# Editing a minibinder against ribosomal protein bL21

The target is large ribosomal subunit protein bL21 from Bacillota.

Target sequence: MYAVIQTGGKQYKVTNDEVIFIEKLDAEANDTVTFDVVAVGTDNGIKVGTPLVEGAKVTGEVVKNGKGKKIRVCTYKPKKGEKRAKGHRQPYTQVKITSIEA

Starting binder sequence: SPLMEVLRIKENFQGVIEKLKEMAREGGTKEAMKNLEMYYTAFLILKEDMVKKAREKGELEEVEKELMELRNEFMEAMKEIKEMERERANQ

Predicted structure:
Amino acid sequence: MYAVIQTGGKQYKVTNDEVIFIEKLDAEANDTVTFDVVAVGTDNGIKVGTPLVEGAKVTGEVVKNGKGKKIRVCTYKPKKGEKRAKGHRQPYTQVKITSIEA
Amino acid sequence: SPLMEVLRIKENFQGVIEKLKEMAREGGTKEAMKNLEMYYTAFLILKEDMVKKAREKGELEEVEKELMELRNEFMEAMKEIKEMERERANQ
């Protein structure tokens, strides 16, 4: 069983006990968070929300907040901006999915 | 069967697409486009699972045909809503 959740303007496919890295939430380690469910996939079929799946609930526990790998921000004109290219680490929240109810 | 599942999902997405096109006709074109892009992303995620199941059951050709038709419906809806936005901006 999996769910498609929406958080931070992005969608993620999740399963129970999966650890995911999502757009940073205003949450602390060990906080419980609940996600909007756009779709649920089971062995018996797929449910798609209109807009959200009624009665579905995905719950996770925040493991930590952090920053990802460095990403170079490059422009089409690299010579002009090359000396101003900078490392960027995307903020994230690490969450363990604890339950998927559908 | 995977094909019957895809047909059911296609009906659900078609209903959503029609509701979003109606929202755009009523003046909510930016909101309709934002939601349509969200549902298209969800469709792409679900498509991966549907193709896998269809391959396992020997229904891949039929399932891919239905998924391609639905993808085209998403693309046409996006085009239609963009044209509505353009017409309003030119007034």

All structures and binding changes described here are computational predictions, not experimental observations.

## Candidate 1: I45V

Problem: Would I45V be a step backward for this binder?

Solution: Yes, predicted binding worsens. Valine shortens a side chain on binder helix 2, but neither version docks convincingly, so contacts cannot explain why. The starting design remains the template, the best design so far.

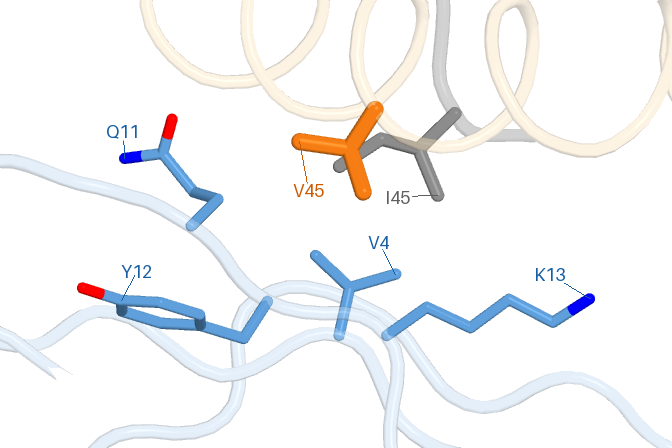
I45V beside target V4, Q11, Y12 and K13, with the old side chain gray, the new one orange and target residues blue. These views use one predicted model apiece and draw its polar contacts as dashes; some don't hold up in repeat predictions, and the text doesn't count them.

## Candidate 2: F13Y

Problem: Which direction does binding move with F13Y?

Solution: Upward, the model predicts. The binder now takes a defined position, with Y13 on helix 1 against target V48. Tyrosine keeps the aromatic ring and adds a hydroxyl, which may suit a partly exposed site. This becomes the template.

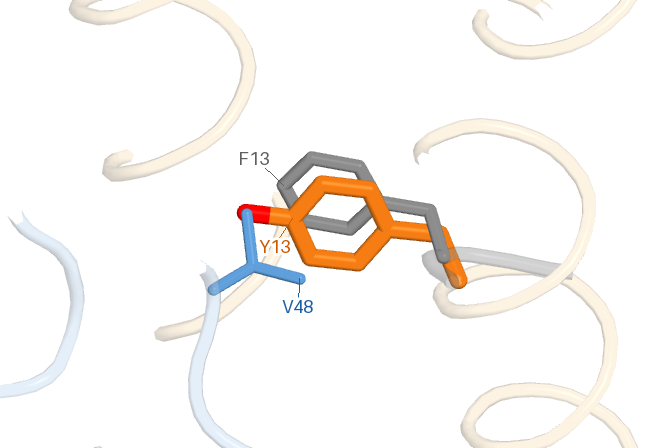
F13Y beside target V48.

## Candidate 3: Y39S and A42G

Problem: Would Y39S with A42G bind any differently from the template?

Solution: Yes, far more strongly in the prediction. On helix 2, binder Y39 rests on target P51, whereas S39 only grazes target G49 and P51. Binder A42 brushes target V4 and V38, whereas G42 makes a backbone hydrogen bond to target Q11.

Binder N35 and M38 now reach target P51, and M38 gains a backbone hydrogen bond to target Q11, though some packing elsewhere is lost. Smaller side chains may let the helix settle closer, but neither edit is tested alone. Both carry forward.

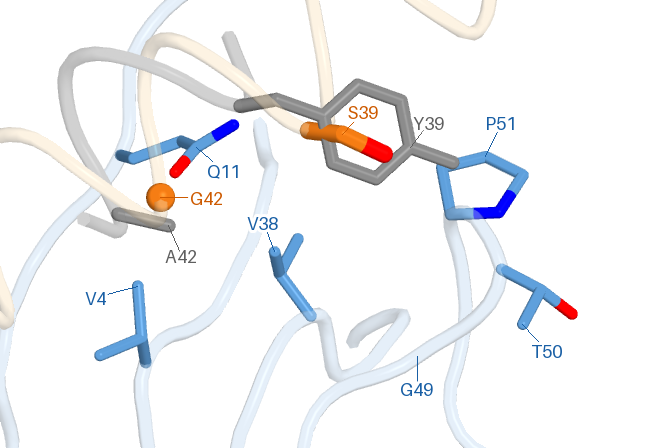
Y39S and A42G among target V4, Q11, V38, G49, T50 and P51.

## Candidate 4: V16Q

Problem: True or false: relative to the template, V16Q would favor binding.

Solution: False; predicted binding is about the same. Glutamine keeps valine's contact from helix 1 to target T50 and hydrogen-bonds to the backbone of target G49, while binder D49 bonds to target Y2. The cost of pulling polar groups from water may cancel these gains. The template keeps V16.

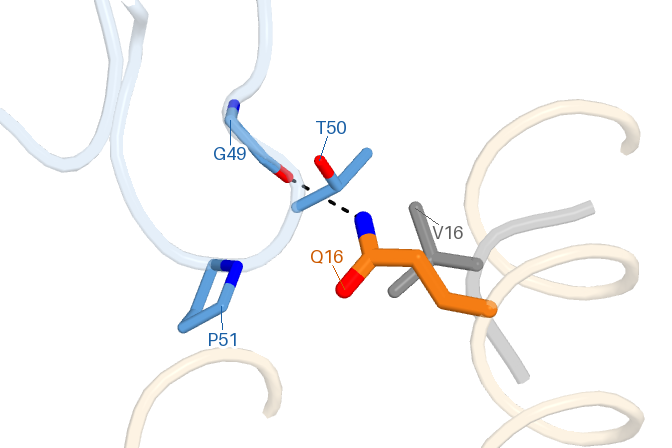
V16Q beside target G49, T50 and P51.

## Candidate 5: R8I and T41Q

Problem: R8I with T41Q would impair recognition of the target. True?

Solution: True, modelled recognition is impaired. Isoleucine cannot replace the hydrogen bond from binder R8 to the backbone of target I46, and binder E5 loses its hold there too. On helix 2, Q41 only skims target Q11, where T41 packs. Either edit could be responsible, and neither is kept.

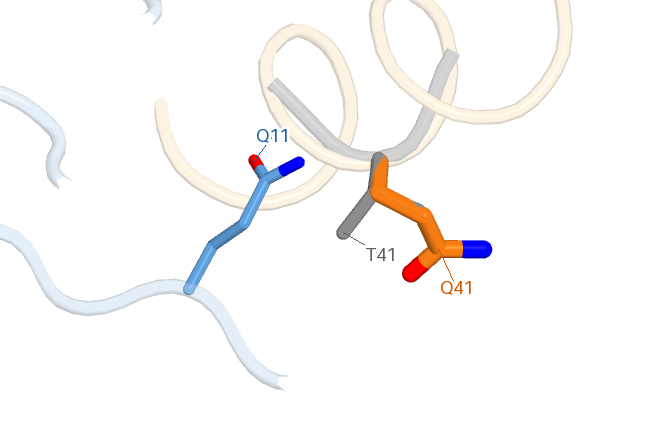
T41Q beside target Q11.

## Candidate 6: R8E

Problem: Would R8E be a step backward?

Solution: No, the prediction is more like standing still. Despite the reversed charge, binder E8 also hydrogen-bonds to the backbone of target I46 and packs against that residue, while binder E5 lets go. A positive charge therefore seems unnecessary here. The template keeps R8.

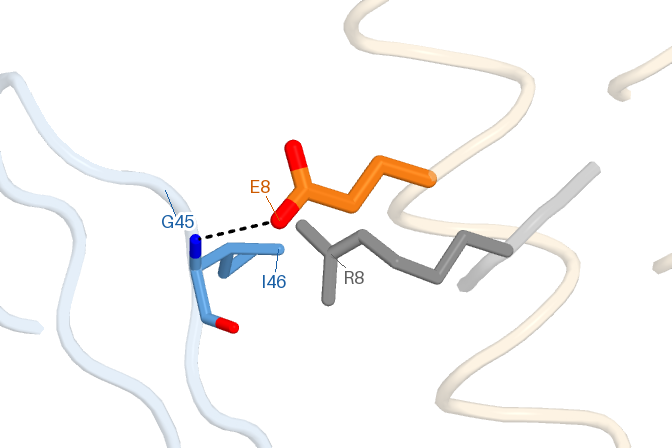
R8E beside target G45 and I46.

## Candidate 7: I9V

Problem: Which direction does binding move with I9V?

Solution: Nowhere; computed binding stays flat. Both branched hydrophobic side chains reach target I46 from helix 1. Binder M50 gains contact with that residue as binder E5 loses its hydrogen bond to it, possibly an even trade. The template is unchanged.

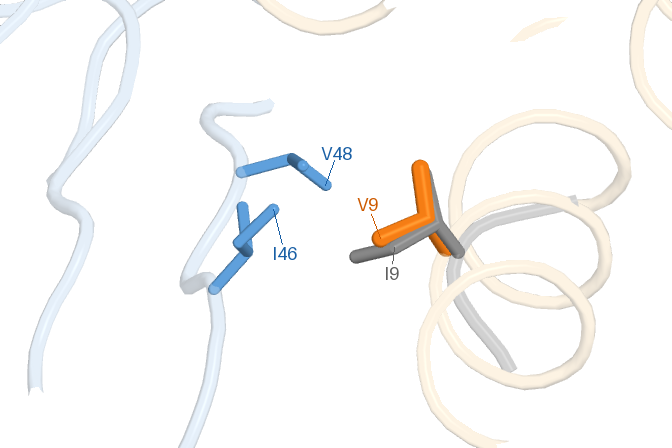
I9V beside target I46 and V48.

## Candidate 8: E5S and T41S

Problem: Would E5S with T41S bind any differently from the template?

Solution: Yes, far more weakly, according to the model. Binder S5 loses glutamate's packing and hydrogen bond at target I46. Binder S41, lacking threonine's methyl group, hardly reaches target Q11. Serine may be too small at either site or both, and the pair is dropped.

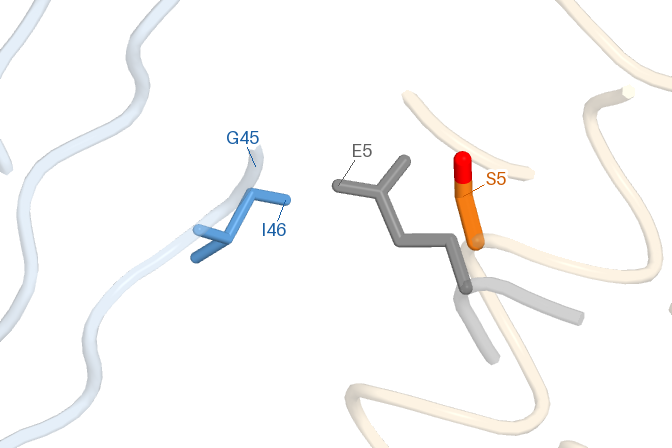
E5S beside target G45 and I46.

## Candidate 9: L46Q

Problem: True or false: relative to the template, L46Q would favor binding.

Solution: False; it is predicted to disfavor binding sharply. Binder L46, on helix 2, nestles against target Y2, A39 and I46. With glutamine, the binder has no reliable placement, probably because a polar amide suits this hydrophobic patch poorly. The template keeps L46.

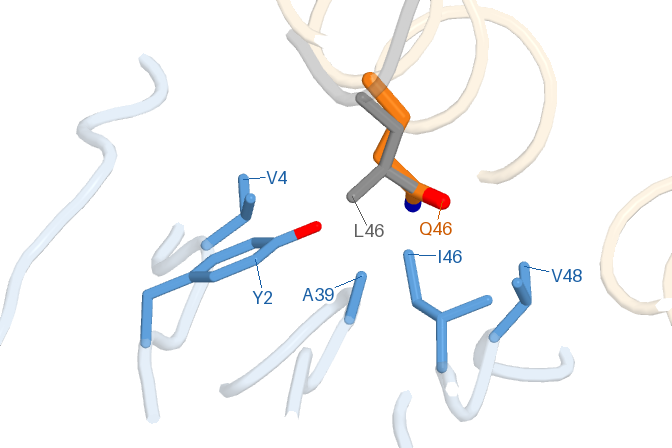
L46Q among target Y2, V4, A39, I46 and V48.

## Candidate 10: N35L and L46E

Problem: N35L with L46E would impair recognition of the target. True?

Solution: True, predicted recognition is severely impaired. In the template, N35 lies on target P51 and L46 covers the hydrophobic patch; this candidate fails to dock convincingly. Burying glutamate's charge is a plausible cause, given L46Q, but N35L may contribute. Neither edit is kept.

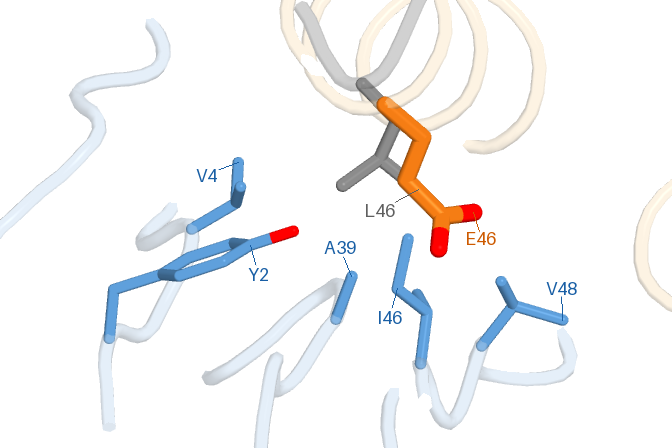
L46E, laid onto the template's pose, among target Y2, V4, A39, I46 and V48.

## Candidate 11: P2E and G42A

Problem: Would P2E with G42A be a step backward?

Solution: No, a predicted step forward. Binder A42 retains the backbone hydrogen bond to target Q11 and adds packing against target V38, while binder I45 meets target K13. Alanine may fill a small gap and steady the helix. Binder position 2 makes no lasting contact before or after, though P2E could help indirectly. Both edits enter the template.

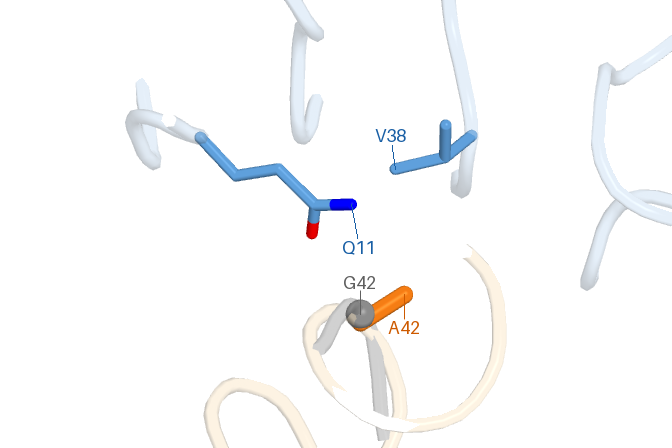
G42A beside target Q11 and V38.

## Candidate 12: I9V

Problem: Which direction does binding move with I9V on this newer template?

Solution: Upward, in the model. Valine preserves the contact with target I46, which binder M50 again joins. This time binder E5 keeps its hydrogen bond and gains packing against target G45. That may explain why an edit that was neutral on an earlier template helps here. V9 carries forward.

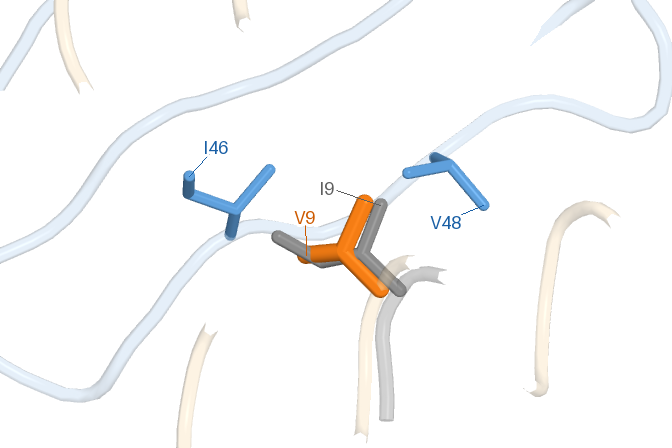
I9V beside target I46 and V48.

## Candidate 13: V9F

Problem: Would V9F bind any differently from the template?

Solution: Yes, it is expected to bind more weakly. Phenylalanine still touches target I46, but its bulk may displace its neighbors. Binder E5 loses its contacts with target G45 and I46, and binder N12 trades packing against target V48 for a hydrogen bond to target I46's backbone. The template keeps V9.

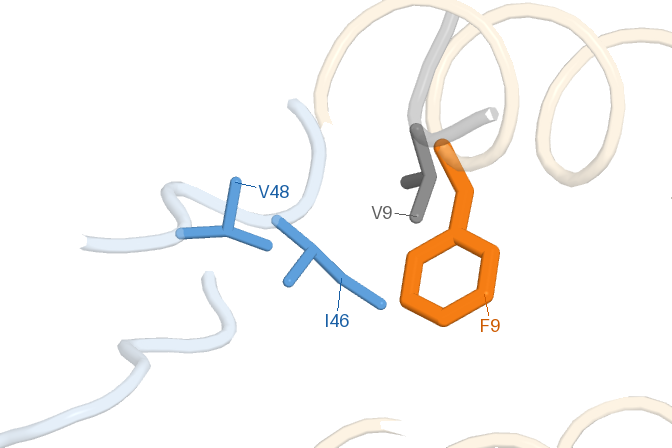
V9F beside target I46 and V48.

## Candidate 14: Y13M

Problem: True or false: relative to the template, Y13M would favor binding.

Solution: False; predicted binding falls steeply. Both side chains lie against target V48, so the contacts do not explain the drop. Since phenylalanine also fares worse than tyrosine, the hydroxyl-bearing ring may matter. The template keeps Y13.

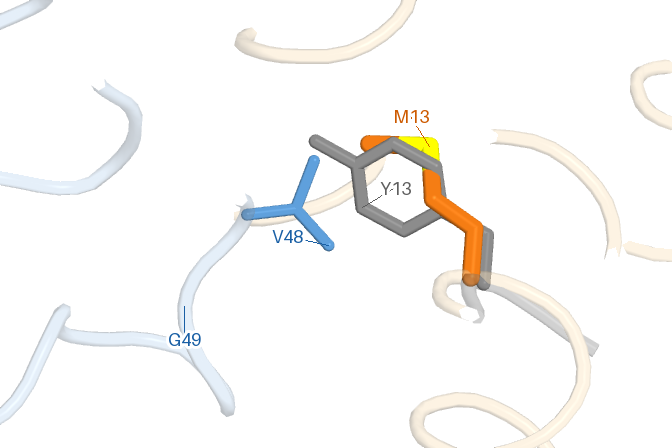
Y13M beside target V48 and G49.

## Candidate 15: E5P and M38R

Problem: E5P with M38R would impair recognition of the target. True?

Solution: True, modelled recognition suffers badly. Binder P5 loses glutamate's contacts with target G45 and I46, and proline may distort helix 1. Binder R38 keeps methionine's contacts with target Q6 and Q11 but loses the target's nonpolar V38 and P51, which probably suit a charged side chain less well. The effects cannot be separated, and both edits are dropped.

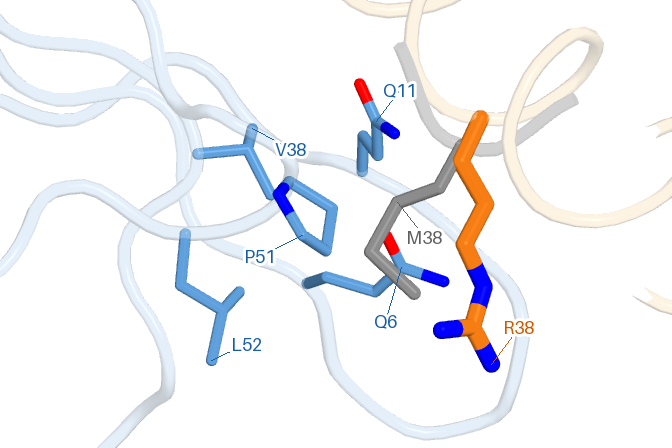
M38R among target Q6, Q11, V38, P51 and L52.

## Candidate 16: E37M and T41R

Problem: Would E37M with T41R be a step backward?

Solution: Yes, computed binding worsens. Binder position 37 has no persistent target contact in either form. Binder R41 only brushes target G9 and Q11, giving up threonine's packing against the latter. That suggests a poorer fit, although E37M is not ruled out. The template stands.

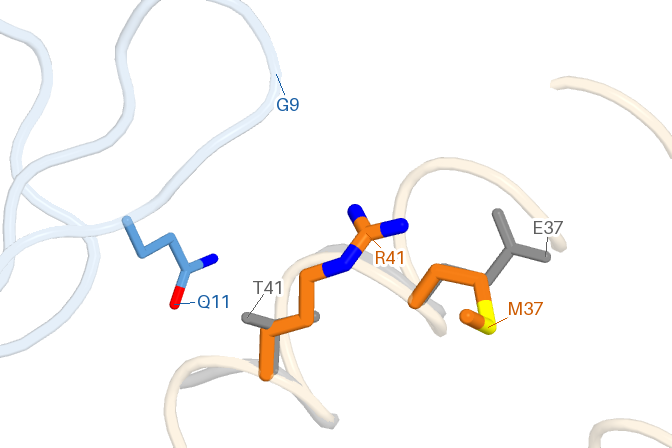
T41R and E37M with target G9 and Q11.

## What bL21 wants from a binder

The best design is candidate 12, predicted to bind far better than the start. Its net edits are P2E, I9V, F13Y and Y39S.

Final sequence: SELMEVLRVKENYQGVIEKLKEMAREGGTKEAMKNLEMSYTAFLILKEDMVKKAREKGELEEVEKELMELRNEFMEAMKEIKEMERERANQ

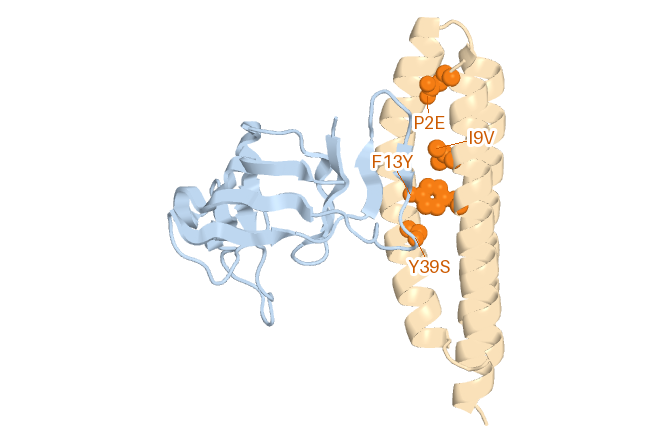
The final complex, with the target pale blue, the binder pale orange and side chains that differ from the start as orange spheres.

On binder helix 1, the predictions favor tyrosine at 13 against target V48, and a compact hydrophobic residue at 9 against target I46. Binder E5 reaches the backbone of target I46, while binder positions 8 and 16 tolerate glutamate and glutamine, respectively.

On helix 2, they favor leucine at 46 against target Y2, A39 and I46. Paired edits give less direct support for small residues at binder positions 39 and 42, methionine at 38 across target Q6, V38 and P51, and threonine at 41 against target Q11.

The predictions argue against polar or charged replacements for binder L46, a bulky ring at position 9, and phenylalanine or methionine at 13. More tentatively, they discourage bulk at binder position 39, arginine at 38, and the replacements tried for binder E5 and T41.